# Antibody Fv variants against a DUF600 family protein

The target was a DUF600 family protein from Gammaproteobacteria.

Target sequence: MENIDTLYLSIARNIINNTSSSWDSAEINAEVFDGTVKLKGGYHCNNIFTTFKFRHFDRKIISDFESIHLITTENLDNNWNRAKFTLEPSGDFNMEFEWDQELADEIERLNNE

Starting Fv, numbered sequentially along each chain: VH: QVQLQESGPGLVKPSETLSLTCTVSGFFSKLQLDHWVRQAPGKGLEWLGVIFPTGSTKYNTPFTSRLTISVDTSKNQFSLKLSSVTAADTAVYYCARSLLMEGMHWGQGTLVTVSS VL: EIVLTQSPDFQSVTPKEKVTITCRASQSVRNDFHWYQQKPDQSPKLLIKHATTLVSGIPSRFSGSGSGTDFTLTINSLEAEDAATYYCQQDYDFPVTFGQGTKLEIK

Computed backbone of the complex, before any changes:
Amino acid sequence: MENIDTLYLSIARNIINNTSSSWDSAEINAEVFDGTVKLKGGYHCNNIFTTFKFRHFDRKIISDFESIHLITTENLDNNWNRAKFTLEPSGDFNMEFEWDQELADEIERLNNE
Amino acid sequence: QVQLQESGPGLVKPSETLSLTCTVSGFFSKLQLDHWVRQAPGKGLEWLGVIFPTGSTKYNTPFTSRLTISVDTSKNQFSLKLSSVTAADTAVYYCARSLLMEGMHWGQGTLVTVSS
Amino acid sequence: EIVLTQSPDFQSVTPKEKVTITCRASQSVRNDFHWYQQKPDQSPKLLIKHATTLVSGIPSRFSGSGSGTDFTLTINSLEAEDAATYYCQQDYDFPVTFGQGTKLEIK
């Protein structure tokens, strides 16, 4: 099993390689479901938000979020389908997980069509 | 400014345990990595392993059975224990810290000689 | 394990000349790659981070280029104080690895 600390480090490295040389904060919002990872995000610099072009990211970012989901949901009572990773230039970060029931319902509907 | 200082015995007998401590001055980050690297006389740099602030470790494959790295974040210290040493473990031992992907900042190094 | 191979192992160079040291990775490390200078009886000193970014306080005659698998350190007008051993390093994947080193001497 991959160490979760190395997965957080891998995501942070990917973000830094996709920010300007001067940046204040960055975020990635992930939707993770049925082996699919969808990403949105960007970074702030001087109160200006610039969206990421995820085609420029190392594709490892997808497997990073898949692995985090596997590690953090080993127990059924702690599932999630949204994650928000935030990073500062200092290396301080935060990862928040959320269960979005509307997302889950929509995925179930699409799967039954 | 991060400053690192190695401390510990400079002479260790074969089959015993080499034990070093690194004391760090500077700020703390959740994504700091604390490394041990060694350099045998006249040889290149050899990475031994790393510890995260959480206590998670990664060791270089040849050392997995003999190496223990530990951290005490309250003292801003991390340590190395290398068991069952031989003359081949004689080297300058460096501690180093990296933040994310910024490269390593190194201590001064301490020579450890393994001799009977 | 990602192997870094430096070239040359040793180079003797006239002052004021341009010096090029190469490092090849056995697989892509993207830009997770750094250069260090080590003078006799000293610890390594970081010169270039992220393949191309000159570290604050390092003379501008040093530069780095490349990404992926092929990397170059350039010294654009060699000074006597640049006599040292130079190491490349990747931290793209564990274990962290170093090149074997390039010893640079002044003629």
């Amino acid at each position: 099993m991959e160490n979760i600390d190395t997965l957080y480090l891998s995501i942070a490295r990917n973000i830094i390689n996709n920010t300007s040389s001067s940046w204040d904060s960055a975020e990635i919002n992930a939707e993770v479901f049925d082996g699919t990872v969808k990403l949105k995000g960007g970074y702030h610099c001087n109160n200006i938000f610039t969206t990421f072009k995820f085609r420029h990211f190392d594709r490892k970012i997808i497997s990073d979020f898949e692995s985090i989901h596997l590690i953090t949901t080993e127990n059924l009572d702690n599932n999630w389908n949204r994650a928000k990773f935030t990073l500062e230039p200092s290396g301080d970060f935060n990862m928040e997980f959320e269960w979005d029931q509307e997302l889950a319902d929509e995925i179930e509907r699409l799967n039954n069509e | 400014q991060v400053q690192l200082q190695e401390s510990g015995p400079g002479l260790v007998k074969p089959s015993e345990t080499l034990s070093l401590t690194c004391t760090v001055s500077g700020f703390f980050s959740k994504l700091q990595l604390d490394h041990w690297v060694r350099q045998a006389p006249g040889k290149g740099l050899e990475w031994l392993g790393v510890i995260f602030p959480t206590g998670s470790t990664k060791y270089n494959t040849p050392f997995t059975s003999r190496l223990t790295i530990s951290v005490d974040t309250s003292k801003n210290q991390f340590s190395l224990k290398l068991s069952s040493v031989t003359a081949a473990d004689t080297a300058v031992y460096y501690c180093a810290r990296s933040l994310l992907m910024e490269g390593m900042h190194w201590g001064q190094g301490t020579l450890v000689t393994v001799s009977s | 394990e990602i192997v870094l191979t430096q070239s040359p192992d040793f180079q003797s160079v006239t002052p004021k000349e341009k010096v090029t040291i190469t490092c090849r990775a056995s697989q892509s490390v993207r830009n997770d790659f750094h250069w260090y200078q080590q003078k006799p009886d000293q610890s390594p000193k970081l010169l270039i981070k992220h393949a191309t970014t000159l570290v604050s306080g390092i003379p501008s005659r040093f530069s780095g280029s490349g990404s992926g698998t092929d990397f170059t350190l350039t010294i654009n007008s060699l000074e006597a104080e640049d006599a040292a051993t130079y190491y490349c390093q990747q931290d793209y994947d564990f274990p962290v690895t170093f090149g074997q080193g390039t010893k640079l001497e002044i003629k």

All structures and outcomes here were predicted rather than measured, and real binding may differ.

## K to W at VH position 30

This mutant was predicted to have sharply lower affinity than the starting design, which remained the incumbent. In CDR-H1, K30 had rested against target strand residue F93 and hydrogen-bonded to its backbone. Tryptophan only grazed target D92, and VH L31 lost contact with target L9. The rigid ring probably could not reach the backbone as lysine had.

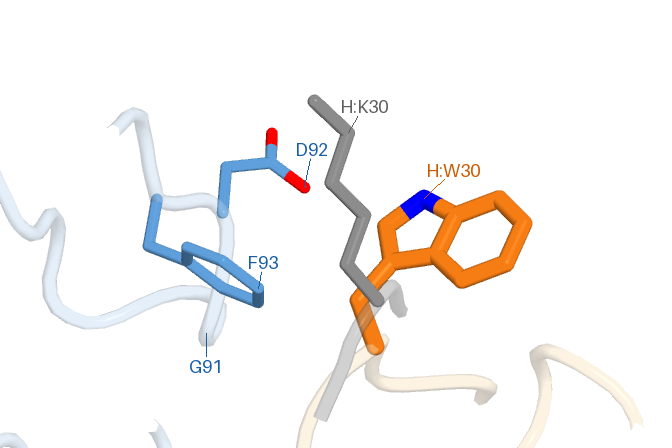
K (gray) to W (orange) at VH position 30, with target G91, D92 and F93 in blue. Each close-up shows one of several predicted models, with close polar atoms joined by dashes; the text counts only contacts that most of the models share.

## S to G at VH position 56

Swapped into the incumbent, this edit impaired predicted binding. The CDR-H2 serine had hydrogen-bonded to D5 on a target helix, whereas glycine only brushed target N3 and D5. VH L31 also lost contact with target L9. Removing a polar partner for the aspartate was a plausible cause.

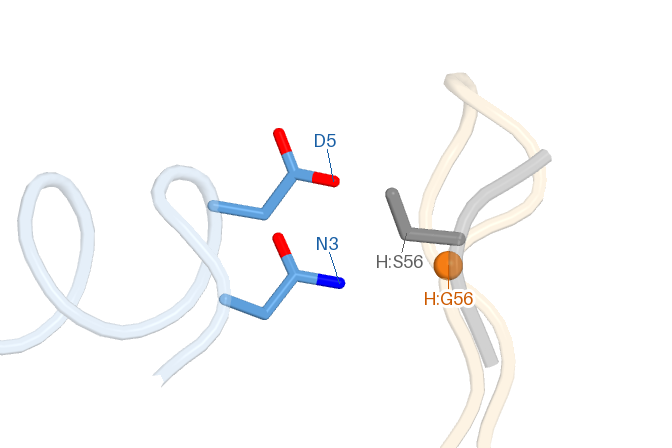
S to G at VH position 56, with target N3 and D5.

## K to T at VH position 58

Compared with the incumbent, this mutant showed little change in predicted affinity. Both lysine and threonine at this CDR-H2 position made only glancing contact with target N3 and T6, suggesting that neither length nor charge mattered much there. The edit was not kept.

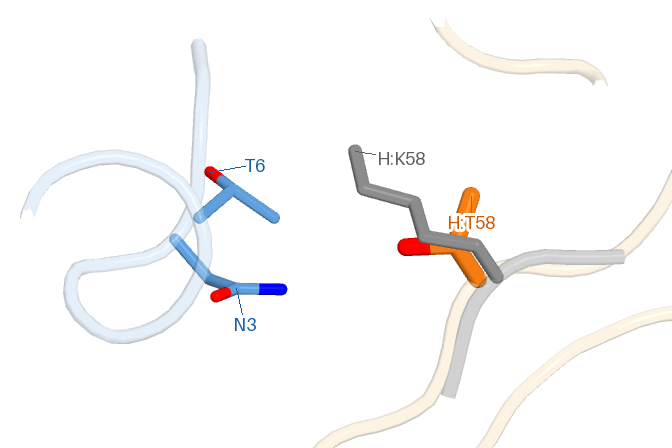
K to T at VH position 58, with target N3 and T6.

## K to Q at VH position 30

The edit yielded a binder expected to grip the target more firmly, and it became the incumbent. Glutamine preserved lysine's contact with target F93 and the hydrogen bond to that residue's backbone. It also lay against target D92 and bonded to it through its own backbone. A flexible, neutral amide apparently let CDR-H1 engage more of the strand.

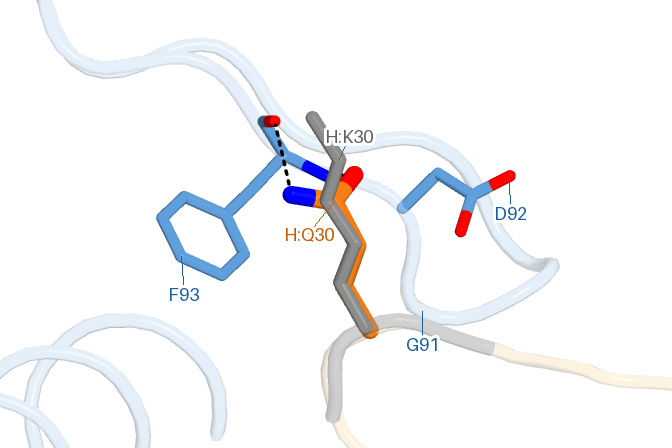
K to Q at VH position 30, with target G91, D92 and F93.

## L to V at VH position 99

In this mutant, modelled recognition of the target roughly equalled the incumbent's, and leucine was retained. The shorter valine in CDR-H3 gave up most of the contact with target loop residue S90. Elsewhere, VH M101 gained contact with target N17 and VL H50 hydrogen-bonded to it, while VL R30 lost its salt bridge to target D58. These shifts may have cancelled out.

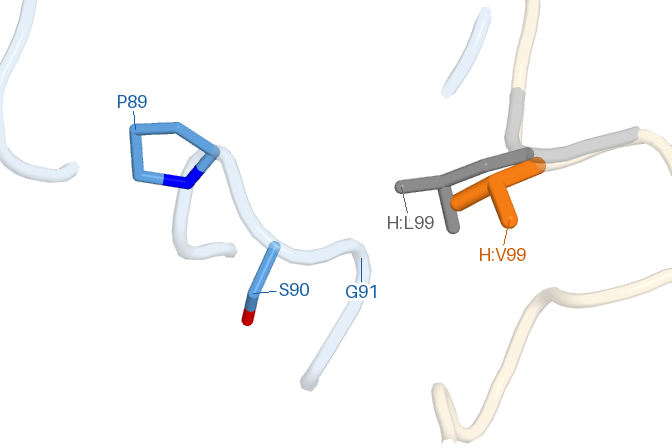
L to V at VH position 99, with target P89, S90 and G91.

## S to R at VH position 56

This edit was computed to reduce affinity and was dropped. Arginine replaced serine's hydrogen bond to target D5 with a salt bridge and also reached target N3. Those contacts looked favorable and did not explain the loss, though confining and desolvating a long, charged side chain can cost more than a salt bridge returns.

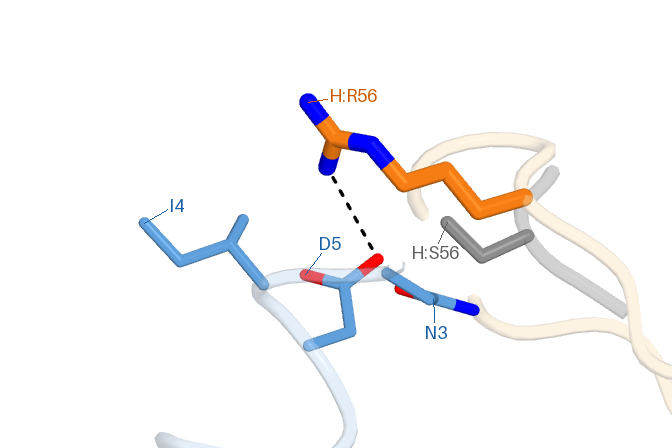
S to R at VH position 56, with target N3, I4 and D5.

## L to G at VH position 31

Introduced into the incumbent, glycine left predicted binding about the same and was not adopted. The CDR-H1 leucine had nestled against target L9, G91 and F93, spanning helix and strand. Glycine instead made a backbone-to-backbone hydrogen bond with target G91, and VH L100 gained contact with target A12. Together these may have offset the missing side chain.

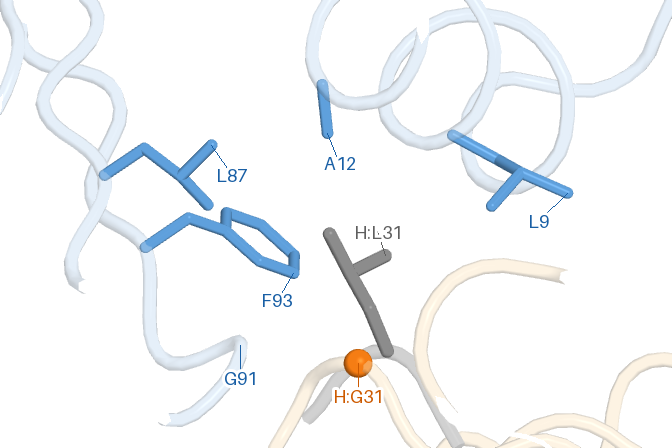
L to G at VH position 31, with target L9, A12, L87, G91 and F93.

## L to T at VH position 31

Relative to the incumbent, this mutant showed a large loss of predicted affinity. Threonine still touched target G91 and F93 and hydrogen-bonded to the G91 backbone, but it did not reach target L9. VH S56 also lost its close fit against target D5. A polar, beta-branched residue may have suited this largely nonpolar site poorly, offering neither leucine's reach nor glycine's flexibility.

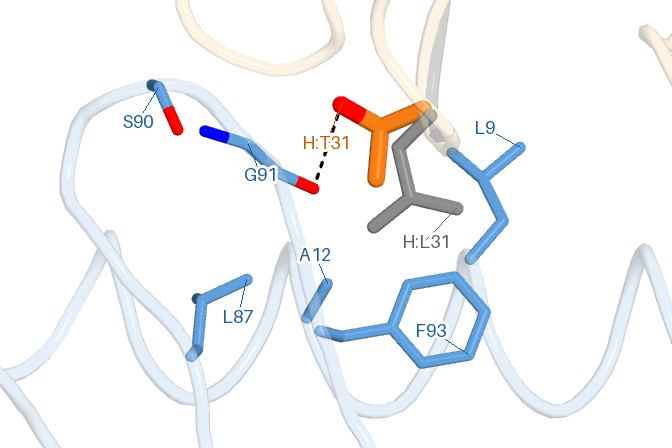
L to T at VH position 31, with target L9, A12, L87, S90, G91 and F93.

## Q to F at VH position 30

The resulting binder was expected to hold the target less firmly than the incumbent. Phenylalanine stayed against target F93 but lost glutamine's hydrogen bond to that backbone, along with the interactions with target D92. As with tryptophan, an aromatic ring seemed a poor substitute for a flexible hydrogen-bond donor.

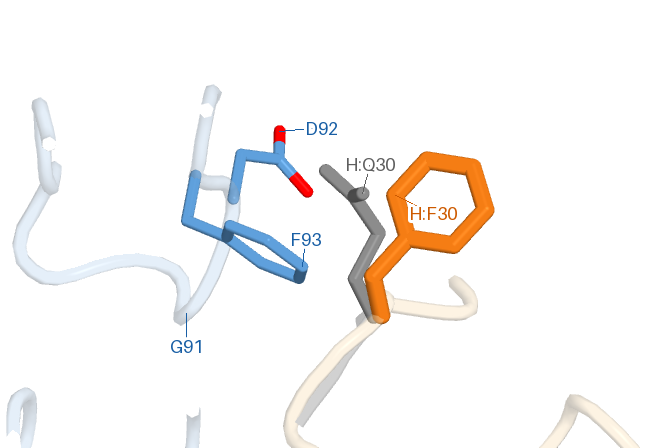
Q to F at VH position 30, with target G91, D92 and F93.

## L to K at VH position 31

Predicted recognition was far poorer in this mutant than in the incumbent. The complex could not be modelled reliably, so no new contacts could be assigned. Leucine had sat among target L9, G91 and F93, where burying a charge would probably be costly.

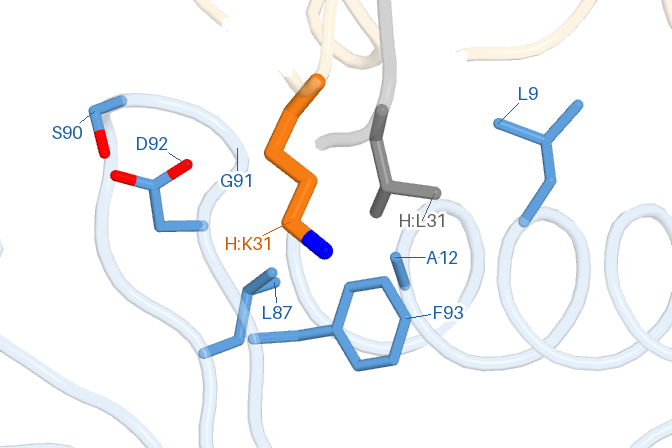
L to K at VH position 31, overlaid on the earlier design's pose, with target residues including L9, G91 and F93.

## S to H at VH position 56

This edit was predicted to be roughly neutral for affinity, and serine stayed. Histidine moved the contact and hydrogen bond from target D5 to target loop residue N3, while VL D91 lost a salt bridge to target R13. Taken with glycine and arginine, this suggested that the position suited an uncharged hydrogen-bonding group, with either target residue as partner.

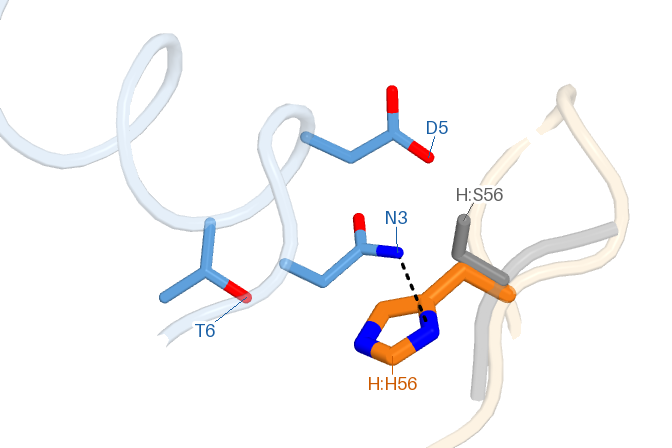
S to H at VH position 56, with target N3, D5 and T6.

## F to M at VL position 94

Placed in the incumbent, methionine did not appreciably alter computed binding and was not carried forward. The incumbent's CDR-L3 phenylalanine had only skimmed target T6 and L9, and methionine skimmed L9 alone. Exchanging hydrophobic residues at so loose a contact probably put little at stake.

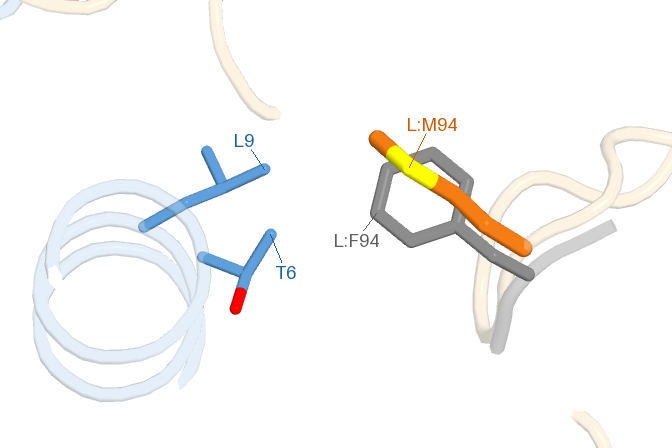
F to M at VL position 94, with target T6 and L9.

## L to F at VH position 33

Against the incumbent, this mutant showed a steep fall in predicted affinity. Like leucine, phenylalanine at this CDR-H1 position contacted target L9. However, VH L31 no longer sat snugly against that residue, nor VH S56 against target D5. The larger ring may have wedged other binder residues away from the helix.

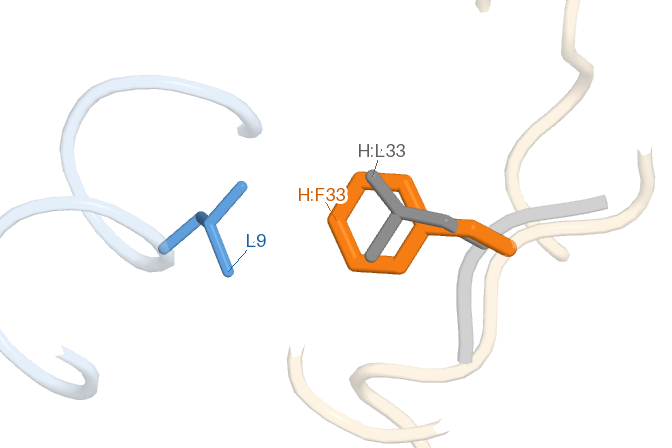
L to F at VH position 33, with target L9.

## M to G at VH position 101

This edit gave a binder with a firmer predicted grip, which became the incumbent and still carried VH Q30. The CDR-H3 methionine had leaned on target R13, whereas glycine scarcely reached target I16. Its neighbor VH L100, however, gained contacts with target A12, R13 and L87. Less bulk or a freer backbone probably let that leucine settle between helix and strand.

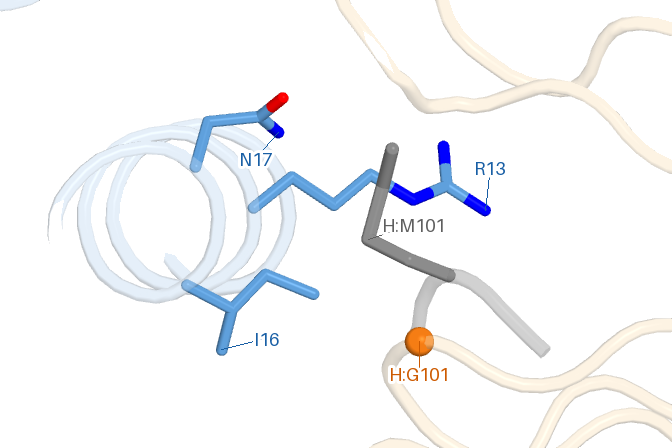
M to G at VH position 101, with target R13, I16 and N17.

## N to K at VL position 31

Modelled recognition improved over the incumbent, and this mutant took its place. Both residues at this CDR-L1 position hydrogen-bonded to target N17 through the backbone, so the side chain's own contacts did not explain the gain. Neighboring VL D32 newly pressed against target R13, which may have reflected a helpful shift of the loop.

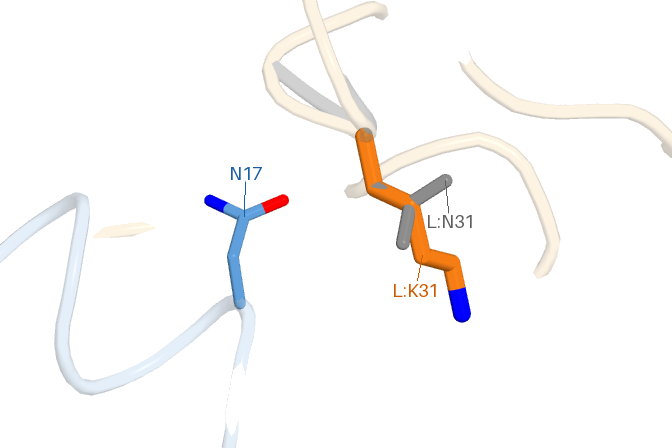
N to K at VL position 31, with target N17.

## L to W at VH position 33

This edit was predicted to reduce affinity greatly, and the incumbent stood. Leucine had contacted target L9, but the mutant could not be placed on the target with any certainty. Crowding was a reasonable inference, since phenylalanine had also fared badly there.

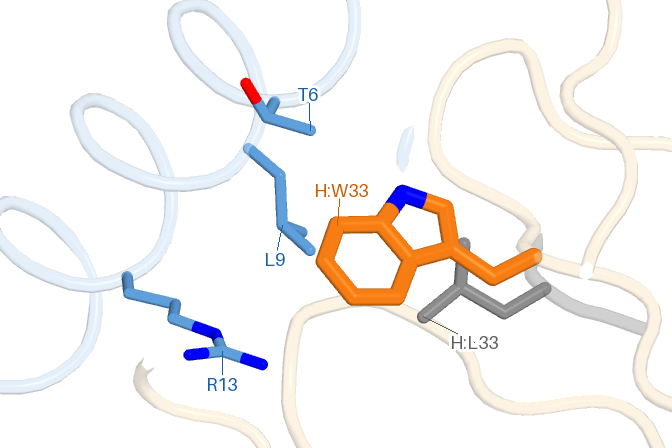
L to W at VH position 33, with target T6, L9 and R13.

## The final design

The best design overall combined K to Q at VH position 30, M to G at VH position 101 and N to K at VL position 31. Its interface was modelled with confidence, and it was predicted to bind far better than the start.

Final Fv: VH: QVQLQESGPGLVKPSETLSLTCTVSGFFSQLQLDHWVRQAPGKGLEWLGVIFPTGSTKYNTPFTSRLTISVDTSKNQFSLKLSSVTAADTAVYYCARSLLGEGMHWGQGTLVTVSS VL: EIVLTQSPDFQSVTPKEKVTITCRASQSVRKDFHWYQQKPDQSPKLLIKHATTLVSGIPSRFSGSGSGTDFTLTINSLEAEDAATYYCQQDYDFPVTFGQGTKLEIK

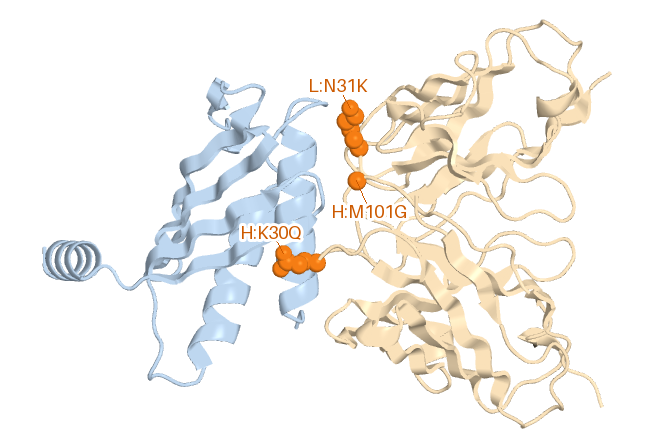
The whole final complex, with the target pale blue, the binder pale orange and the side chains that differ from the start as orange spheres.

## What the predictions favored

Along the target strand at G91 to F93, the predictions favored a flexible hydrogen-bond donor at VH position 30, with glutamine ahead of lysine. Around target L9, they favored leucine at VH positions 31 and 33, although glycine was tolerated at 31. Near target N3 and D5, serine or histidine suited VH position 56.

In CDR-H3, glycine was preferred to methionine at VH position 101, apparently giving VH L100 access to target A12, R13 and L87. Lysine was preferred to asparagine at VL position 31, possibly for indirect reasons too.

Several unedited residues also carried the final interface, though alternatives went untested. VH F52 lay on target D5, T6 and L9, while VH S29 and T54 hydrogen-bonded to target S90 and D5, respectively. VL D91 formed a salt bridge with target R13, and VL R30 and Y92 engaged target D58.

The predictions argued against aromatic rings at VH positions 30 and 33, threonine or lysine at VH position 31, and glycine or arginine at VH position 56. Overall, they favored hydrogen bonds to the target's strand backbone and closely fitting aliphatic side chains against its helix over added bulk.